Mutating a minibinder against a response regulatory domain

A phenylalanine ring, set on a helix amid many charged side chains, marks the binding site on the target, a response regulatory domain-containing protein from an Omnitrophica bacterium. Every structure and every effect on binding described here comes from computation, not experiment.

Target sequence: MTAQSDERRSGAQHDILAVSKDEPWLHFAKKILRKSDHVEILKNLNEIPALIEKGMRFDVLMISSELIPSKIKELEEVLAVAKADRVWALEEPHDEHQRINNKHLKKDLGVEVTDRPENSKAMRRVLKMIFNSEE

Starting binder, 82 residues: SELEDLFYDSEVDQYLMNQYFLQALATDDPRKKERLISYMKDTLRVFEETLERFRREGADPEKIRSDEEFIRKLRGQIRIVE

Computed backbone of the complex, before any changes:
């Protein structure tokens, strides 16, 4: 990992860790992302430490909101292990899953929240917002 | 290229609309079903915008005809689950 990270350009190439059980949108997110972006997909937050121990590092962590722990301290532990520069939660509207309040995610933990993208246009909008990429 | 991006977007949206339809048929939760129908409608609108861009950019006529047929299919599928 260390050898591969030294040539990256800000804003043009990202290491992305996505944690979600909803595989269809992640499969197509990979198709929309540029070849230079590196994407790892996990179905459980508890798999993150193993990737970090292998020396993997991530600029962006995306988490489906249904996987976010209900307790702030538990999420803090995940974030401390992952050490991503930017953390985003992808929320399903009208989801019955209980989670940490969105205001607390942003204020207390620096976790941005946005709706889970439902189509290609929404996916490009979310990726652009996360990465500050050119139009 | 722009055409290449349009092909990826088109492929993504076709797959997603099919998945939303199947999930809408399968669920007995009316709130989830309403959400999936909304996703189908929104995604179809995006797919139609992409098709219009295909026409402006001079995409293969066979791709355009295939997309027009897919739109008719999806409109029928939306009526089935509404």

The binder's first helix lies against target P24, F28, I32 and S120, while its second meets target E92, E96 and the stretch from E118 to K121. Mutations always refer to the binder. Each mutant is made from, and compared with, the parent sequence, meaning the best design so far.

1. Q: Is the Y8W, E49Y mutant a better binder than the parent sequence? A: No, it is predicted to be far poorer. On helix 1, Y8 only grazes target K31, whereas W8 lies against target S120 and K121. On helix 2, E49 gives up its salt bridge to target K121, and Y49 meets target P24, F28 and E118. The binder docks differently, and neither mutation can be blamed alone.

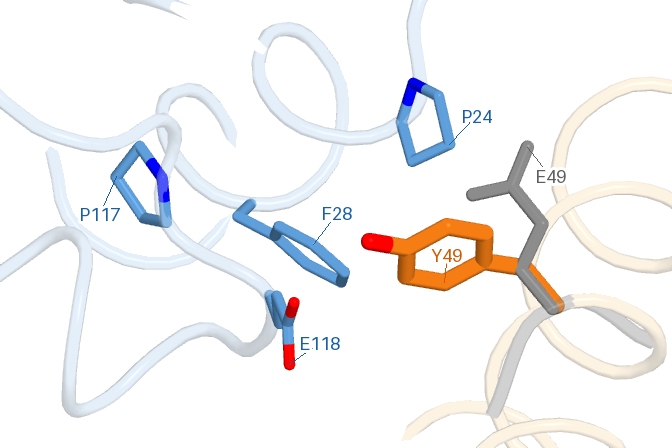
E49Y with target P24, F28, P117 and E118 in blue, the old side chain gray and the new one orange, and the old binder overlaid on the new pose. Throughout, dashed lines are the polar contacts of just the one model drawn; the description keeps to bonds found in a majority of the models.

2. Q: What does L16N do to binding strength? A: Predicted strength falls sharply. L16, on helix 1, rests against target N119, and with asparagine there the binder has no reliable placement. A shorter, polar amide probably cannot replace the nonpolar surface that leucine buries.

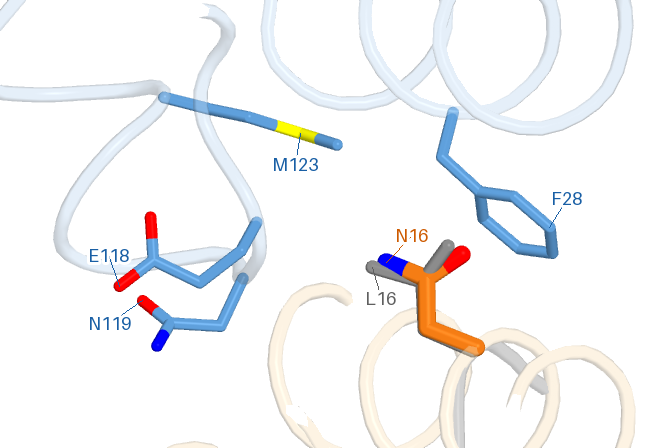
L16N, overlaid on the earlier pose, with target F28, E118, N119 and M123.

3. Q: Is D13G affinity-enhancing, affinity-reducing or affinity-neutral? A: Strongly affinity-reducing, by prediction. D13, on helix 1, sits against target S120 and hydrogen-bonds to its backbone and side chain. The mutant has no dependable docking arrangement. Glycine removes the carboxylate that accepts those bonds and may also loosen the helix.

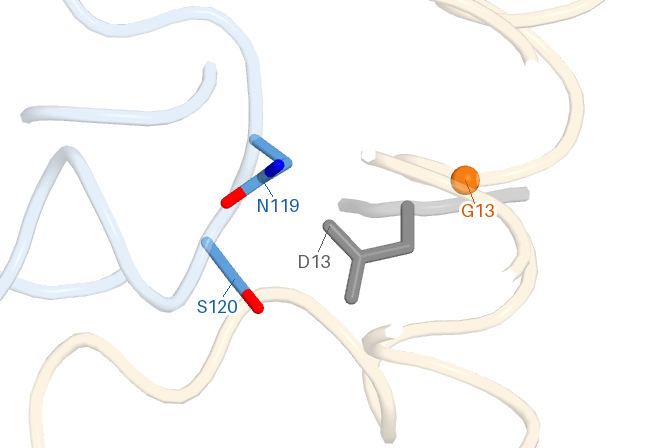
D13G, overlaid on the earlier pose, with target N119 and S120.

4. Q: Is the combination E11N, D13N, Y39K an upgrade for binding? A: No, it is a large predicted downgrade. On helix 1, N11 loses the salt bridge that E11 makes to target K31, while N13 keeps the hydrogen bonds to target S120 but not the close packing. On helix 2, K39 replaces tyrosine's hydrogen bond to target E92 with a salt bridge. The binder shifts, and the effects of the mutations cannot be separated here.

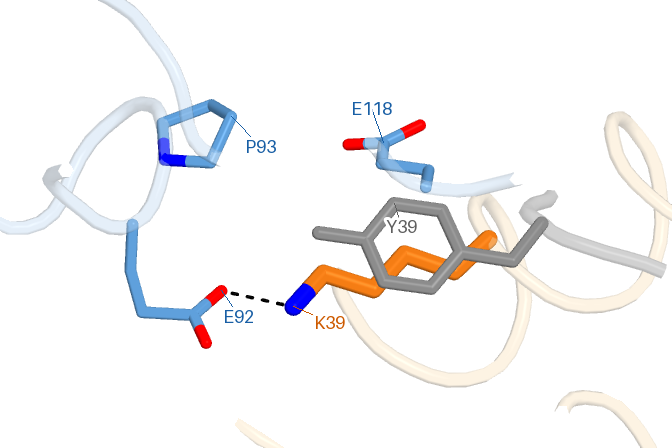
Y39K with target E92, P93 and E118.

5. Q: True or false: E11L with T43P would boost affinity? A: False; computed affinity drops steeply. In the parent sequence, E11 pairs with target K31, and T43 on helix 2 touches target N119. The mutant cannot be placed with confidence. Proline may distort the helix, though the lost charge pair could also matter.

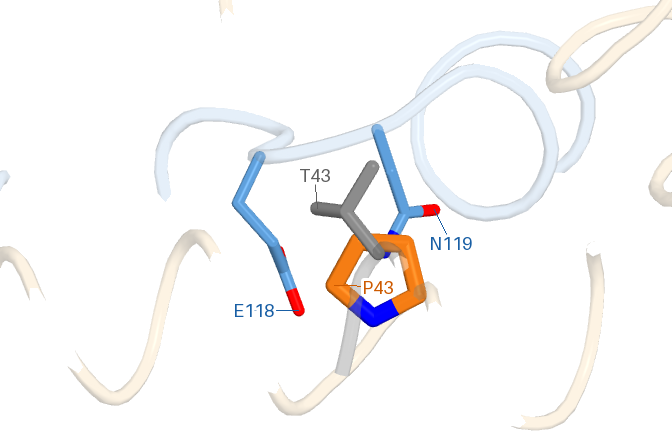
T43P, overlaid on the earlier pose, with target E118 and N119.

6. Q: Does the Y8E, K33R, Y39K mutant bind better than the parent sequence? A: Yes, it is predicted to be the better binder. E8 trades tyrosine's faint contact with target K31 for a salt bridge to target R124. K39 forms salt bridges with target E92 and E118, where tyrosine offers a hydrogen bond and packing. Position 33, on helix 2, has no lasting contact before or after. Binder D5, V12 and Y15 gain contacts with target R124, K31 and H27, respectively. Better charge matching is a plausible cause, but no mutation is isolated. All three are carried forward.

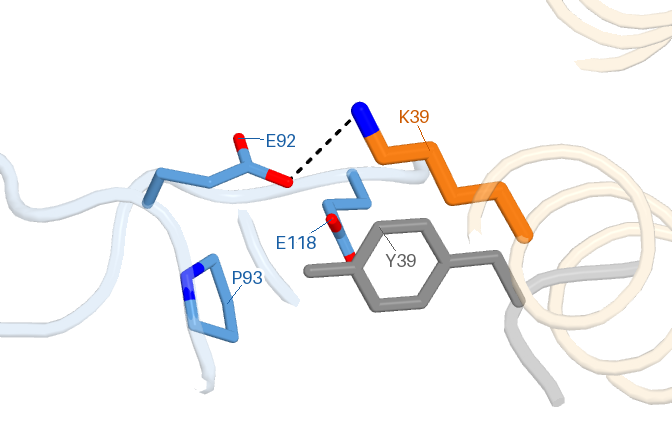
Y39K beside target E92, P93 and E118.

7. Q: How does Q23N affect binding strength? A: Modelled strength is about the same. Q23, on helix 1, just brushes target P24, and the shorter asparagine makes no steady contact. Binder D42 also loses its close approach to the like-charged target E118. Position 23 seems to contribute little, and the parent sequence keeps its glutamine.

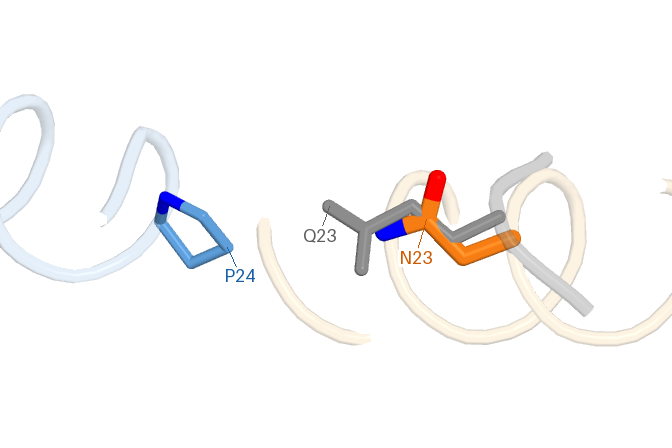
Q23N with target P24.

8. Q: Does L16D enhance affinity, reduce it or leave it unchanged? A: It greatly reduces predicted affinity. L16 lies against target P24 and N119 in this parent sequence, and the aspartate mutant finds no convincing pose. As with asparagine, lost nonpolar packing is the likely cause, perhaps worsened by a negative charge near target E118.

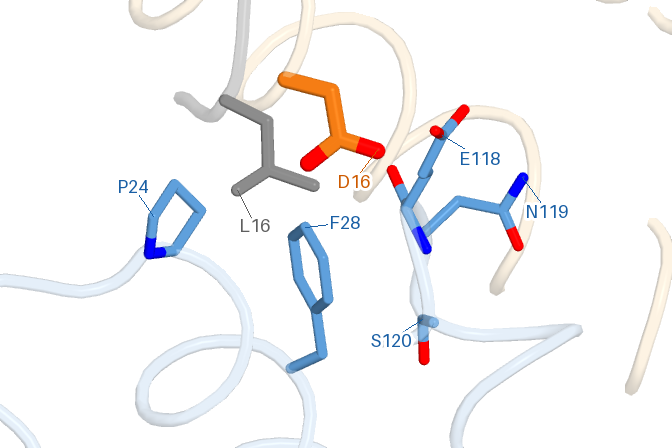
L16D with target P24, F28, E118, N119 and S120.

9. Q: Is D13N by itself an upgrade over the parent sequence? A: No, it is a severe downgrade in computed binding. D13 hydrogen-bonds to target S120, while the mutant has no trustworthy placement. Asparagine has nearly the same shape and can make those bonds, as in mutant 4, so the negative charge itself appears to matter.

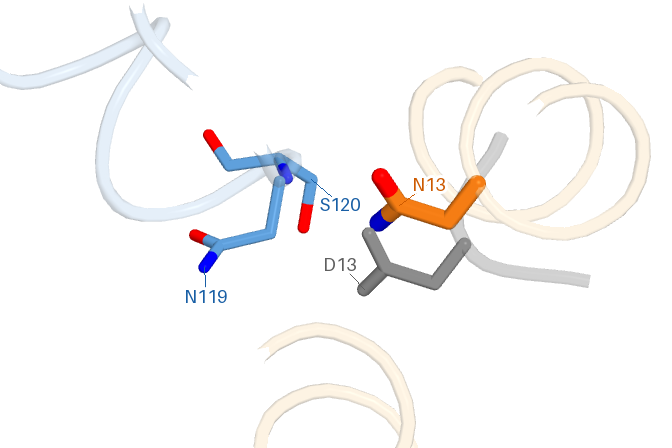
D13N, overlaid on the earlier pose, with target N119 and S120.

10. Q: True or false: V12A would raise affinity? A: True, predicted affinity goes up. V12, on helix 1, touches target F28, K31 and I32, of which alanine keeps only F28. Binder Y15 now settles against target P24 and F28, and binder E8 against target K35, although binder D5 and E8 lose their salt bridges to target R124. Alanine is smaller and favors helices, so it may let helix 1 seat more comfortably. V12A joins the parent sequence.

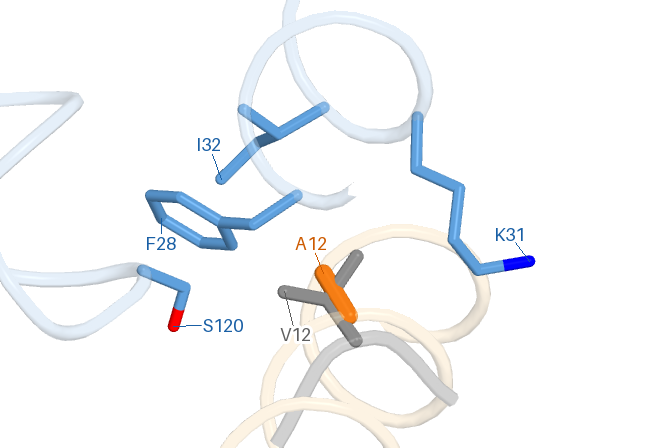
V12A with target F28, K31, I32 and S120.

11. Q: Is the D5W, V46Q mutant a better binder than the parent sequence? A: No, it is expected to be much poorer. On helix 1, D5 pairs with target K35 in this parent sequence, whereas W5 lies against target K35 and R124 with no charge to offer. On helix 2, Q46 keeps valine's contact with target K121 and adds target N119. Binder D13 loses packing against target S120, and binder Y15 against target P24 and F28. These losses may outweigh the new contacts.

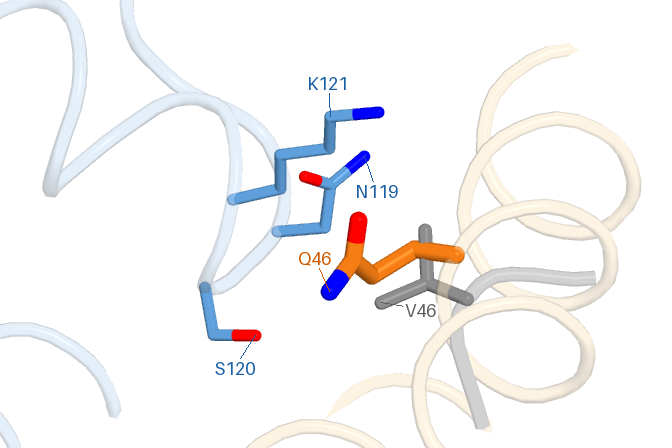
V46Q with target N119, S120 and K121.

12. Q: What is the combined impact of D13S, L16M and E49K? A: Predicted binding strength decreases greatly. The mutations replace the aspartate bonded to target S120, the leucine against target F28 and the glutamate paired with target K121, and no reliable complex emerges. K49 might repel that target lysine, but losing D13 could be enough by itself.

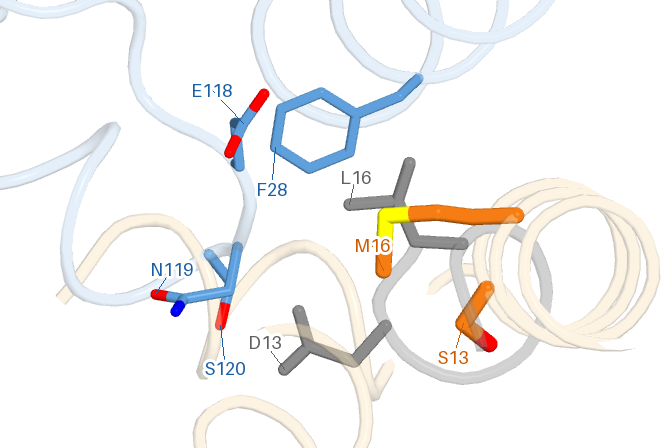
L16M and D13S, overlaid on the earlier pose, with target F28, E118, N119 and S120.

13. Q: Is E34R with D67E affinity-enhancing, affinity-reducing or affinity-neutral? A: Affinity-enhancing, by prediction. Neither position 34 on helix 2 nor position 67 on helix 3 holds a steady target contact, before or after. Elsewhere, binder A12, D13 and L16 gain packing against target K31, N119 and P24, respectively. Binder E8 and Y15 lose packing against target K35 and F28, and binder Y20 loses a hydrogen bond to the backbone of target E118. The contacts do not explain the gain. Both mutations are carried forward.

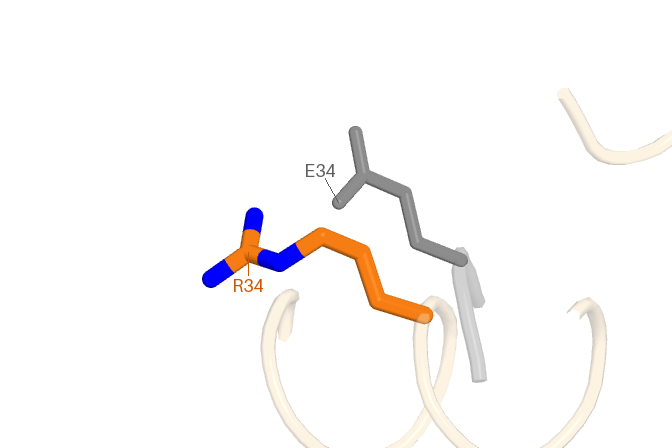
E34R, with no target residue near enough to draw.

14. Q: Is D13S with L16M an upgrade for binding? A: No, it is a major downgrade in the model. S13 bonds to the backbone of target E118, abandoning aspartate's hold on target S120. M16 keeps leucine's contacts with target P24, F28 and E118 but exchanges target W25 for R116. The binder shifts, and its D9 loses salt bridges to target K35 and R124, which suggests that the original pair helps keep helix 1 aligned.

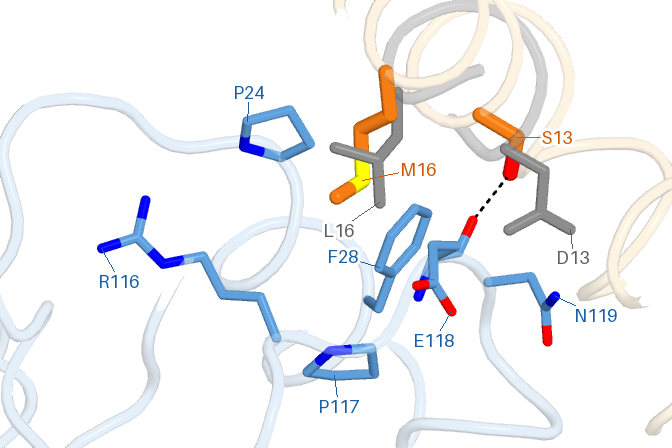
L16M and D13S with target P24, F28, R116, P117, E118 and N119, the old binder overlaid on the new pose.

15. Q: True or false: A12E, D13A and L16Y together would boost affinity? A: False; predicted affinity goes far down. In the parent sequence, A12 fits against target F28, K31 and I32, D13 bonds to target S120, and L16 nestles among target P24, W25, F28 and E118. The mutant has no dependable pose. A charge beside nonpolar residues, lost hydrogen bonds and a bulkier ring could each contribute.

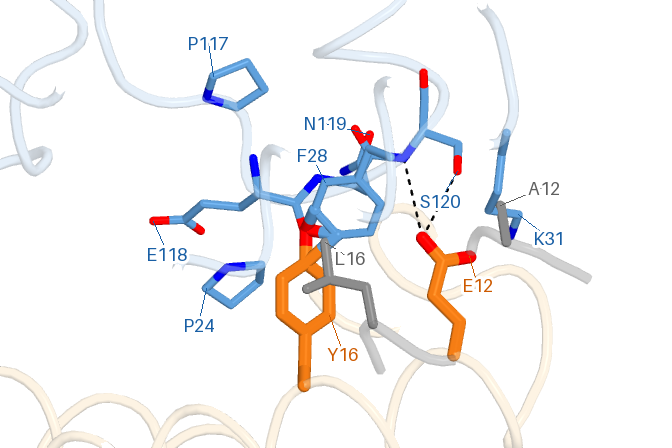
L16Y and A12E with target P24, F28, K31, P117, E118, N119 and S120.

16. Q: Does D42N make a better binder than the parent sequence? A: No, it is predicted to be poorer. D42, on helix 2, hardly reaches target N119, while N42 rests against target H94. Binder Y20 switches its hydrogen bond from target R116 to target D22, and the salt bridge to target K35 passes from binder D9 to D5. The cost may lie in these wider rearrangements.

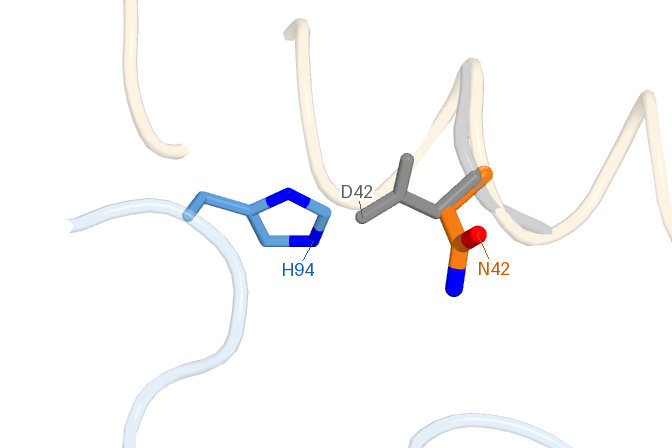
D42N with target H94, the old binder overlaid on the new pose.

17. Q: What does E8M do to binding strength? A: Computed strength decreases sharply. E8 only skims target K35, whereas methionine lies against target R34 and K35. However, target K35 loses its bonds to binder D5 and D9, and binder D13 loses contact with target N119. A negative charge probably suits this basic patch better than extra nonpolar packing does.

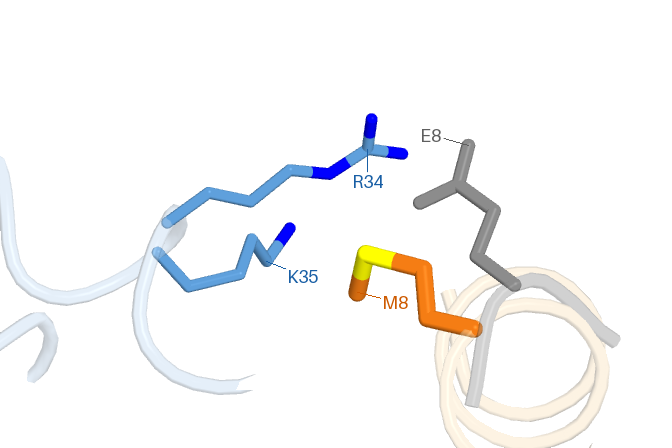
E8M with target R34 and K35.

18. Q: Do D9S, D13E and D42G together enhance affinity, reduce it or leave it level? A: They are predicted to reduce it heavily. In the parent sequence, D9 on helix 1 pairs with target K35 and R124, D13 bonds to target S120, and D42 grazes target N119. The mutant cannot be docked reliably. Serine lacks the charge, glutamate may be too long and glycine may weaken helix 2, but their shares are unknown.

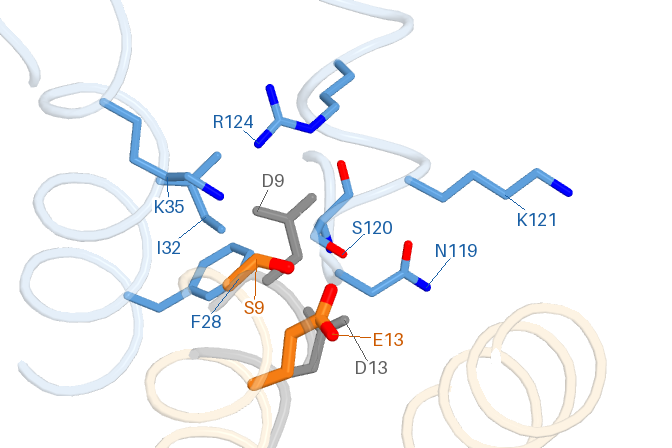
D13E and D9S, overlaid on the earlier pose, with target F28, I32, K35, N119, S120, K121 and R124.

19. Q: Is the combination D13E, Y20A, E49I an upgrade? A: No, it is a steep downgrade in predicted binding. Besides altering the partner of target S120, it removes the helix 1 tyrosine that hydrogen-bonds to target R116 and E118, and the glutamate paired with target K121. No convincing pose results. Keeping a negative charge at position 13 is not enough in this combination.

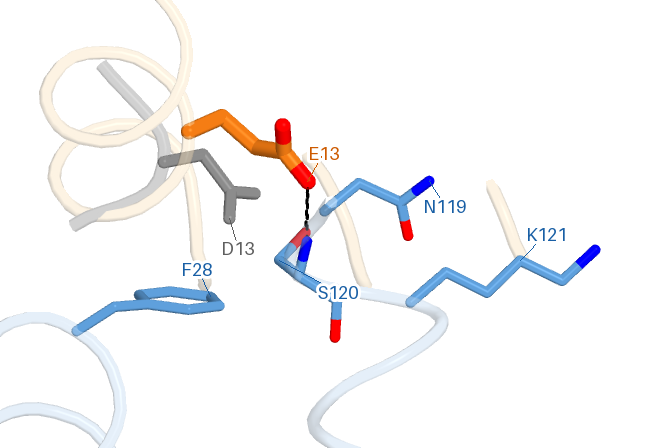
D13E with target F28, N119, S120 and K121.

The best design overall is mutant 13, which carries Y8E, V12A, K33R, E34R, Y39K and D67E. It is predicted to bind far better than the starting binder, and its interface is modelled with confidence.

Final sequence: SELEDLFEDSEADQYLMNQYFLQALATDDPRKRRRLISKMKDTLRVFEETLERFRREGADPEKIRSEEEFIRKLRGQIRIVE

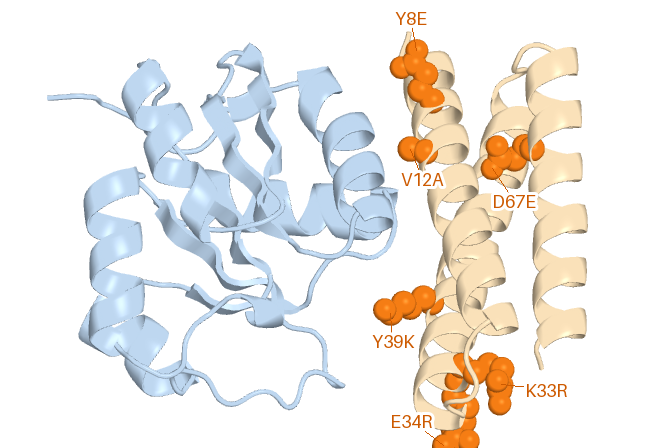
The final complex, with the target pale blue, the binder pale orange and side chains that differ from the start as orange spheres.

What does this target want from a binder? At the center of helix 1, the predictions favor aspartate at position 13, bonded to target S120, and leucine at 16, against target P24, W25 and F28. Every mutant that changes either fares far worse, although only D13G, D13N, L16N and L16D are tested alone. Alanine is favored over valine at 12, facing target F28. Nearby, binder Y15 covers target P24 and H27, and binder Y20 bonds to target R116 and E118.

Around this center, the predictions favor complementary charges. Acidic binder positions 5, 8 and 9 face the basic patch around target K35 and R124. On helix 2, binder K39 pairs with target E92 and E118, binder R31 with target E96, and binder E49 with target K121, though none of these pairings is tested in isolation. The predictions argue against replacing binder D13 or D42, putting a small polar side chain at 16, or trading the acid at 8 for a nonpolar residue, even when the replacement touches more of the target.